The target here is a PaaI family thioesterase from a Thermoplasmata archaeon, an enzyme of a family that cleaves thioester bonds. The binder is a nanobody, a single antibody domain that reaches its target mainly through three loops, CDR1, CDR2 and CDR3. Everything below, structures and outcomes alike, is computed by a model; nothing has been measured. Residues are numbered straight along each chain as shown, not by an antibody scheme.

Target sequence: MTRPPAAPRPVAYRSPRDLARANRLGGFHQTVGFLIDAEQSGEGYCTVAGTVDQRHLNINGVVHGGVYATILDTAMGGAVVTTLGEGETTATTSLYVEFLRGAREDAVLRARGDVLRRGRHLAFAEGNLYDAEGHRLSQAHGTWYIWSAEEPPSSRRGAPTPASRRSGARSSRRS

Starting binder sequence: EVQLVESGGGVVQPGGSLRLSCVASRITGPLDMMAWYRQTPGNQRDWLATIFSGGDTAYADSVKGRFTVSRDNAKNTVYLQMNSLRPEDTALYYCRDIEYNYWGQGTLVTVSS

Predicted starting complex, target first:
Amino acid sequence: MTRPPAAPRPVAYRSPRDLARANRLGGFHQTVGFLIDAEQSGEGYCTVAGTVDQRHLNINGVVHGGVYATILDTAMGGAVVTTLGEGETTATTSLYVEFLRGAREDAVLRARGDVLRRGRHLAFAEGNLYDAEGHRLSQAHGTWYIWSAEEPPSSRRGAPTPASRRSGARSSRRS
Amino acid sequence: EVQLVESGGGVVQPGGSLRLSCVASRITGPLDMMAWYRQTPGNQRDWLATIFSGGDTAYADSVKGRFTVSRDNAKNTVYLQMNSLRPEDTALYYCRDIEYNYWGQGTLVTVSS
Repeated sequence: MTRPPAAPRPVAYRSPRDLARANRLGGFHQTVGFLIDAEQSGEGYCTVAGTVDQRHLNINGVVHGGVYATILDTAMGGAVVTTLGEGETTATTSLYVEFLRGAREDAVLRARGDVLRRGRHLAFAEGNLYDAEGHRLSQAHGTWYIWSAEEPPSSRRGAPTPASRRSGARSSRRS
Repeated sequence: EVQLVESGGGVVQPGGSLRLSCVASRITGPLDMMAWYRQTPGNQRDWLATIFSGGDTAYADSVKGRFTVSRDNAKNTVYLQMNSLRPEDTALYYCRDIEYNYWGQGTLVTVSS
């Protein structure tokens, strides 16, 4: 059972600005409607929140599993972003999601991602997703590849191909 | 490690009001999802309300409009303002930190008719 890292006071002023940029630049975040809560994010961890609406449902009125995966990828990737140094970027390389409980329209969902270990080129993270009633809906584990922006992208065959490079959205992979 | 202590319970007449407090101590990180539950003898704990770190709230239908959850982050305290109390609100009231699954010991509210 992993406790989240302590968040010192200075982290809030720095972390919210860095993560809020991901919200503004991440078109997929905005399309899905589950955004980073920068005020509840800091070094080594990230919170994502939103409310379920019709976009998220299958025909039976239950949240599609892909939505959970998107939320968790955002929270876990956001946590990894908080560990990046100058010039570094990251991409998701694996994500394992366990779907524990369904959710329906109007459910308020909140996920927390935590970095478990950050090496030079590889980070490990975990994530947990809750509803407002305190049920754990899903949990995940995953890995992130980390590289310097000066490296040629094609030389990183094992990392996901960068999406559009229109603006600096590479830090979180825009779940 | 996190310790939650509820207070503010007591005896009140129907239609009355009480404000419960939940003080968190021994905190190792920021508090996010904090919630209130209640329990009557022989029954499961019922969820009442949740407040998120950003100030958003959610309520069970049974208390919506009568109960208000709020927080004071400087004091690491969550409140439950209970208005228009009814005899069926008599219960042991608990505070919970959802992410870590920590519970307080509870504070008793009795609404005597």

In the modelled starting complex, the nanobody sits on a patch of strands and loops that mixes charge with grease. Binder Asp32 in CDR1 forms a salt bridge with target Arg110, and Met33 rests on Arg110 and Tyr130. In CDR2, Thr50 hydrogen-bonds to the backbone of Ala132, Phe52 lies against Val108, Arg110 and Ala132, and Ser53 meets Gln40. In CDR3, Arg96 hydrogen-bonds to the backbone of Gly134, Ile98 covers Tyr130 and Gly134, and Glu99 contacts Tyr130. Framework residues Tyr37 and Trp47 reach Ala132 and Glu133. Each design below is compared with the best design so far.

The first design makes one swap in CDR1, G29R. Within the binder, this change is predicted to increase affinity for the target, so it is carried forward. Gly29 has no lasting contact, whereas Arg29 lies against target Tyr45 and forms a salt bridge with Asp114. It also comes near Arg112, a like charge, but the pairing with Asp114 probably outweighs that. Nearby, binder Glu99 now forms a salt bridge with Arg112.

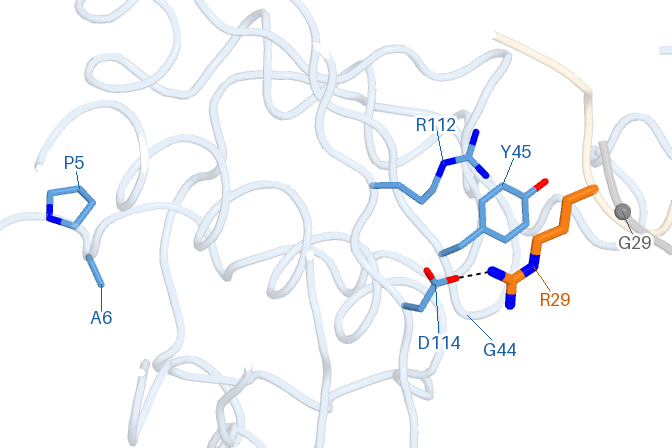
G29R in close-up, with the old side chain gray, the new one orange and target residues including Tyr45, Arg112 and Asp114 blue. These views use one predicted model apiece and draw its polar contacts as dashes; only those that persist from model to model count as bonds in the text.

The second design swaps a CDR3 residue, E99Y. The way I see it, this is a predicted gain for binding, and it becomes the best design so far. Glu99 gives up its salt bridge with target Arg112, and Tyr99 instead spreads over Arg110, Arg112 and Tyr130, with its backbone hydrogen-bonding to Tyr130. A likely reason is that a large aromatic ring covers more of this surface than glutamate does. There is a cost: binder Asp32 loses its salt bridge with Arg110 and ends up near the like-charged Asp37.

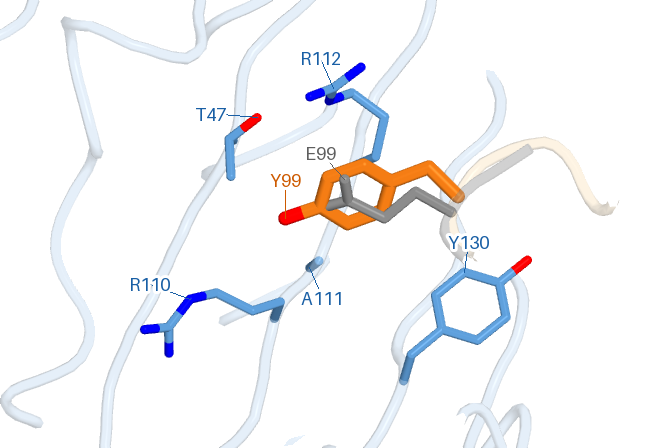
E99Y in close-up, with target residues Thr47, Arg110, Ala111, Arg112 and Tyr130.

The third design changes CDR2 with F52I. It is predicted to leave binding to the target about unchanged, and the best design so far stands. Phe52 touches target Val108, Arg110 and Ala132; the smaller Ile52 keeps only Arg110. Elsewhere, binder Asp32 regains its salt bridge with Arg110, and Tyr99 hydrogen-bonds to the same arginine. These gains may offset the lost packing.

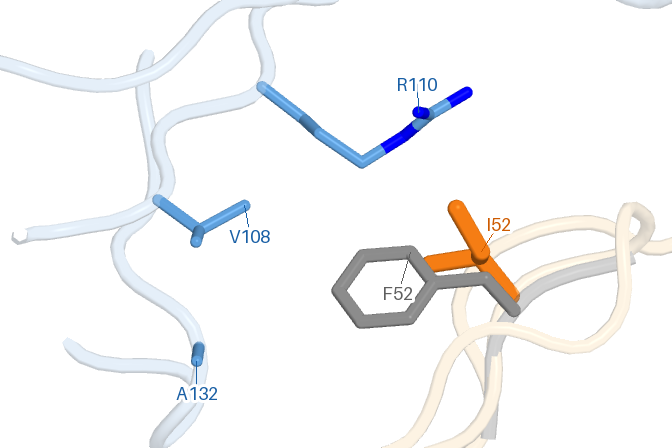
F52I in close-up, with target residues Val108, Arg110 and Ala132.

The fourth design returns to CDR3 with Y99I. Assuming the binder acquires this swap, the complex is expected to be about as stable as before, so it is not carried forward. Ile99 loses Tyr99's contact with target Arg110 but keeps Arg112, Tyr130 and the backbone hydrogen bond to Tyr130. Binder Asp32 recovers its salt bridge with Arg110. Seemingly, a greasy side chain can do much of the ring's work here.

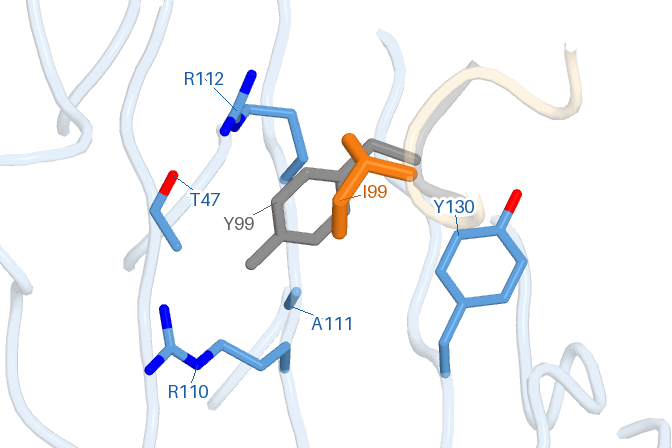
Y99I in close-up, with target residues Thr47, Arg110, Ala111, Arg112 and Tyr130.

The fifth design swaps a CDR1 residue, D32L. The D32L variant is a drop, predicted to bind the target far worse. Asp32 sits against target Gln40, with Asp37 close by; Leu32 makes only slight contact with Thr47 and Arg112, and binder Tyr99 loses Arg110. Leucine has no charge to offer a surface rich in arginine, which may be part of the cause. The contacts don't fully account for so large a fall, since binder Asp56 picks up a salt bridge with Arg110.

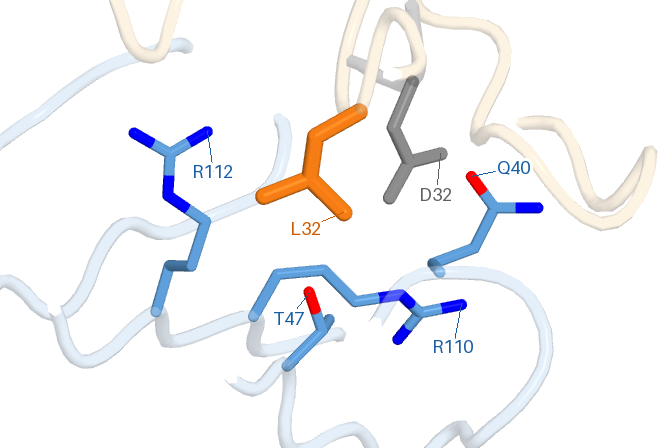
D32L in close-up, with target residues Gln40, Thr47, Arg110 and Arg112.

The sixth design alters CDR2 with T50Y. Within the binder, this change is predicted to decrease affinity for the target by a wide margin, and it is set aside. The side chain of Thr50 hydrogen-bonds to the backbone of target Ala132. For Tyr50 the model finds no placement it trusts, so there are no new contacts to read. Tyrosine is much bulkier than threonine, and it may simply not fit.

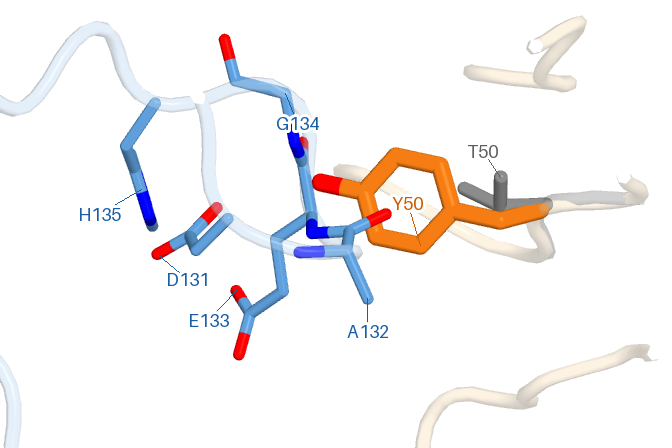
T50Y laid onto the earlier design's pose, with target residues Asp131, Ala132, Glu133, Gly134 and His135.

The seventh design puts a different residue at a CDR2 position, F52D. The way I see it, this is a large predicted loss for binding, and the best design so far stays. Phe52 covers target Val108, Arg110 and Ala132, while Asp52 has no reliable modelled position. A small, charged side chain is probably a poor replacement for a greasy one beside valine and alanine, even with an arginine near.

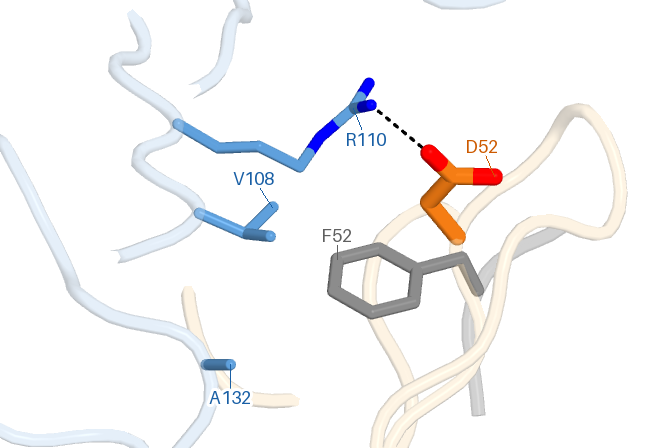
F52D in close-up, with target residues Val108, Arg110 and Ala132.

The eighth design combines three swaps: D32E in CDR1, F52W in CDR2 and I98M in CDR3. Together they are predicted to weaken binding to the target severely, and none is kept. Before the change, Asp32 lies against target Gln40, Phe52 against Val108, Arg110 and Ala132, and Ile98 against Tyr130 and Gly134. The model cannot place the three replacements with confidence. All are larger or longer than what they replace, which may crowd the interface, but the blame cannot be divided among them.

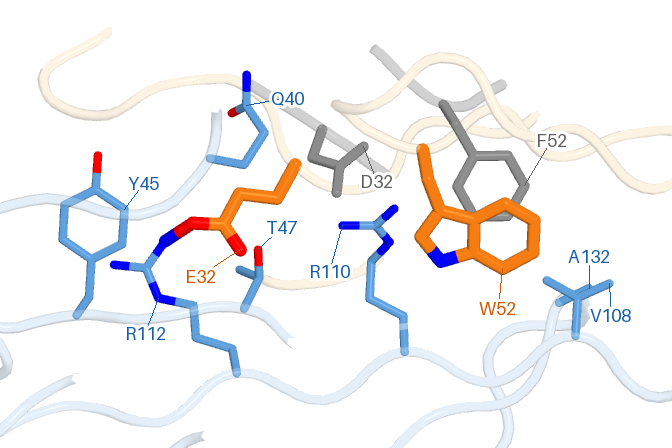
F52W and D32E in close-up, with target residues Gln40, Tyr45, Thr47, Val108, Arg110, Arg112 and Ala132.

The ninth design also makes three swaps: P30K in CDR1, with Y99L and N101D in CDR3. Assuming the binder acquires them, the complex is expected to be more stable, and all three are carried forward. Pro30 only grazes target Gln40 and Tyr45. The side chain of Lys30 hydrogen-bonds to the backbone of Glu39, and its own backbone bonds to Tyr45 and Arg112. Leu99 keeps Arg110 and Arg112 but gives up Tyr130, which Asp101 now lightly touches where Asn101 had no lasting contact. Binder Asp32 regains its salt bridge with Arg110. Lysine's new polar contacts may help, though no single swap can claim the gain.

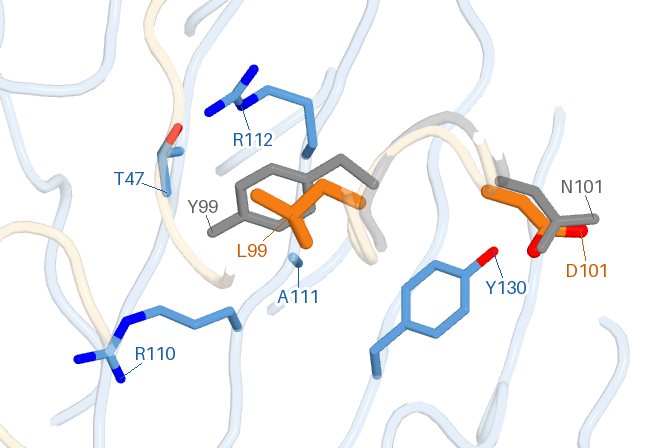
Y99L and N101D in close-up, with target residues Thr47, Arg110, Ala111, Arg112 and Tyr130.

The tenth design changes three CDR3 residues: I98V, L99P and D101L. This variant is a drop, predicted to bind the target far worse. Val98 holds on to target Tyr130 and Gly134. Pro99 loses both arginines, keeping only a backbone hydrogen bond to Tyr130, and Leu101 has no lasting contact. In CDR1, Arg29 loses its salt bridge with Asp114. Lost cover over the arginines may contribute, but the three swaps are not separated here.

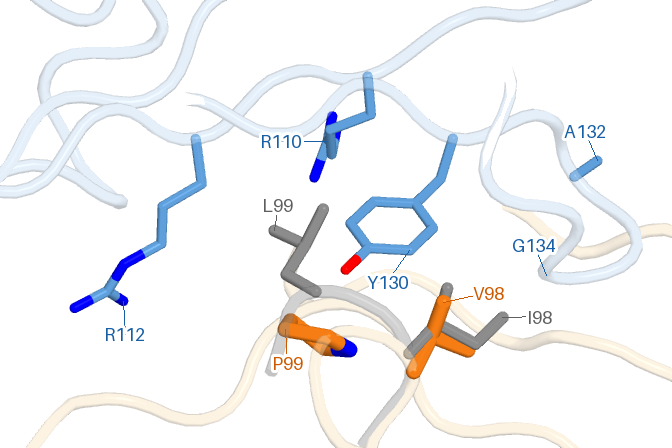
I98V and L99P in close-up, with target residues Arg110, Arg112, Tyr130, Ala132 and Gly134.

The eleventh design makes one CDR3 swap, I98V. Within the binder, this change is predicted to leave affinity for the target about where it was, and the best design so far remains. Val98 touches target Tyr130 and Gly134 just as Ile98 does, although binder Arg96 no longer lies against Gly134. The two side chains are similar in size and greasiness, which probably explains the tie. It also suggests that the previous design's fall came mostly from its other two swaps.

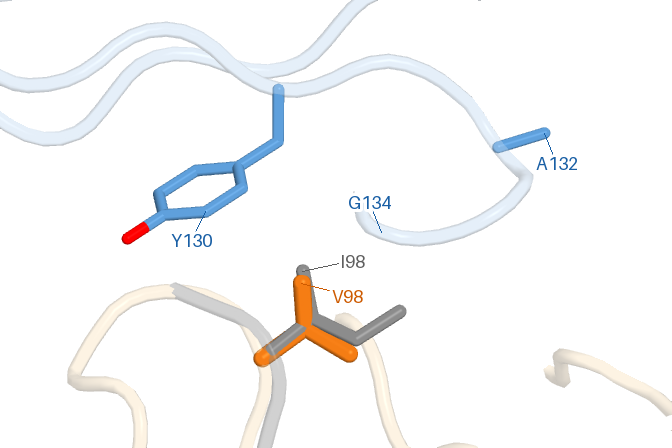
I98V in close-up, with target residues Tyr130, Ala132 and Gly134.

The twelfth design combines R29G and D32F in CDR1 with Y100E in CDR3. The way I see it, the set is a predicted loss for binding, and it is not kept. Gly29 drops the contact with target Tyr45 and the salt bridge with Asp114. Phe32 gives up the salt bridge with Arg110 but spreads over Arg110, Ala111, Arg112 and Tyr130. Tyr100 had packed on and hydrogen-bonded to Arg112 and Asp114; Glu100 holds neither. The lost charge pairs may outweigh the new packing, though the shares are unknown.

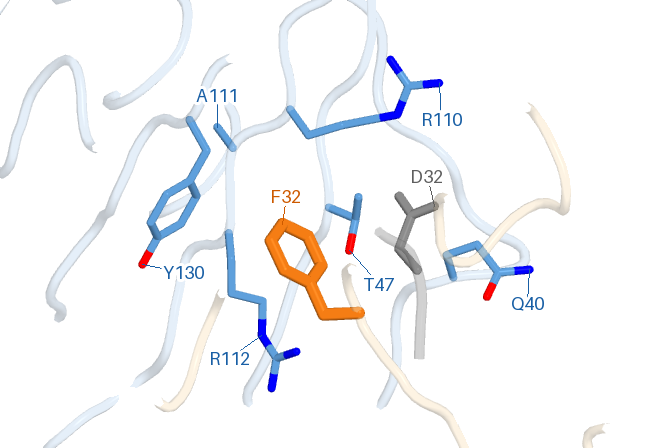
D32F in close-up, with target residues Gln40, Thr47, Arg110, Ala111, Arg112 and Tyr130.

The thirteenth design makes a single CDR3 swap, Y100R. It is predicted to weaken binding to the target, so Tyr100 stays. Tyr100's contacts with target Arg112 and Asp114 vanish, and Arg100 is left close to Arg112. Two positive charges repel, a likely part of the problem. Binder Arg29 also trades its salt bridge with Asp114 for hydrogen bonds to Tyr45 and the backbone of Ser41.

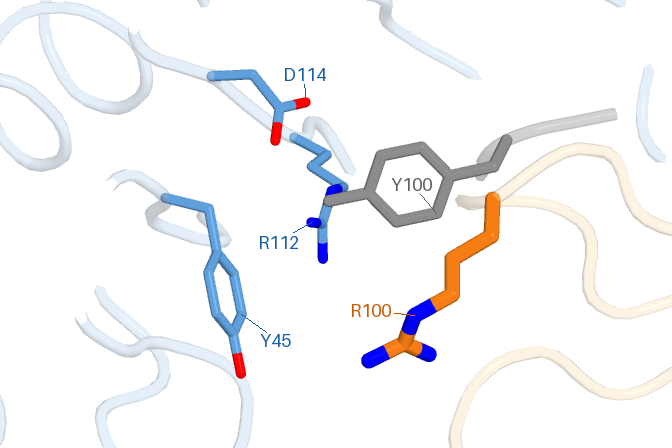
Y100R in close-up, with target residues Tyr45, Arg112 and Asp114.

The fourteenth design makes one swap in CDR3, I98M. Assuming the binder acquires it, the complex is expected to be far less stable, and the swap is rejected. Ile98 covers target Tyr130 and Gly134, whereas the longer Met98 shifts to Glu133. In CDR1, Arg29 loses its salt bridge with Asp114, and Lys30 exchanges two hydrogen bonds for a salt bridge with Glu39. Methionine's extra length may be what disturbs the fit.

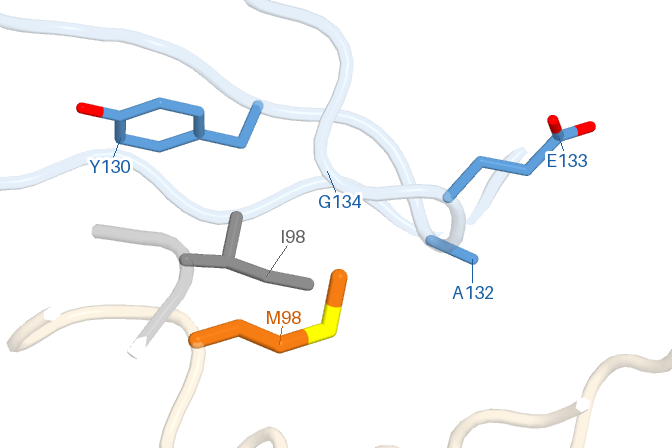
I98M in close-up, with target residues Tyr130, Ala132, Glu133 and Gly134.

The fifteenth design joins T28G in CDR1 with I98A and L99I in CDR3. This variant is a drop, predicted to bind the target far worse. Position 28 has no lasting contact before or after. Ala98 only brushes target Gly134, and Ile99 moves from Arg110 and Arg112 to Tyr130. Arg29 loses both Tyr45 and Asp114. Alanine is probably too small to fill isoleucine's place, but the swaps are not tested apart.

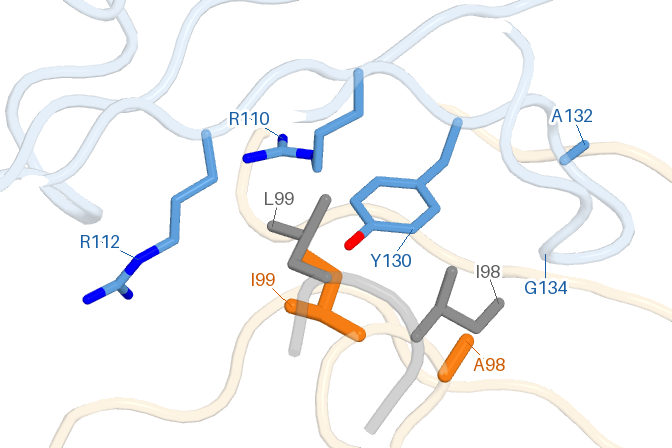
L99I and I98A in close-up, with target residues Arg110, Arg112, Tyr130, Ala132 and Gly134.

The ninth design therefore finishes as the best. It differs from the start by G29R, P30K, E99L and N101D, and is predicted to bind far better than the starting design.

Final binder sequence: EVQLVESGGGVVQPGGSLRLSCVASRITRKLDMMAWYRQTPGNQRDWLATIFSGGDTAYADSVKGRFTVSRDNAKNTVYLQMNSLRPEDTALYYCRDILYDYWGQGTLVTVSS

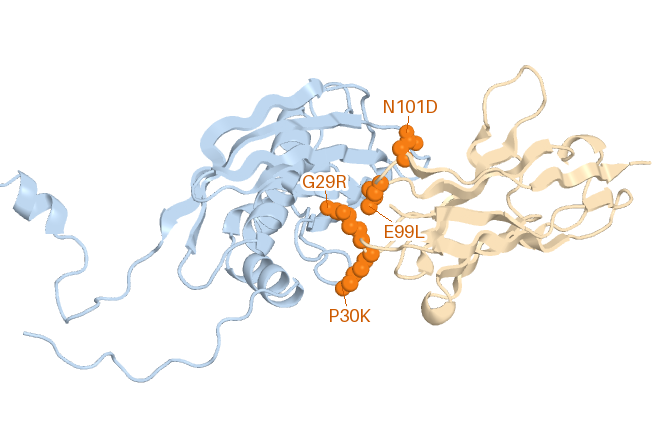
The whole final complex, with the target pale blue, the binder pale orange and the side chains that differ from the start shown as orange spheres.

What does this target want from a binder? The predictions favor a positive side chain at position 29, paired with target Asp114, and an aspartate at 32, near Arg110. Leucine at 32 fares badly alone; glutamate and phenylalanine appear only in losing mixtures. Lysine at 30 looks useful, but it arrives in a group.

In CDR2, they favor a small threonine at 50, able to reach the backbone of Ala132, and a greasy residue at 52, where phenylalanine and isoleucine come out level and aspartate fails.

In CDR3, position 98 wants a mid-sized, branched, greasy residue: isoleucine or valine, not methionine, and probably not alanine. Position 99 suits a bulky side chain that covers the arginines; tyrosine and isoleucine tie there, while leucine is part of the final set. Tyrosine at 100 serves both Arg112 and Asp114.

What to avoid is an unpaired positive charge beside Arg112, a charge in the greasy pocket at 52, and extra bulk at 50. Tyr37, Trp47, Ser53 and Arg96 also touch the target, but no swap tests them, so their importance remains open.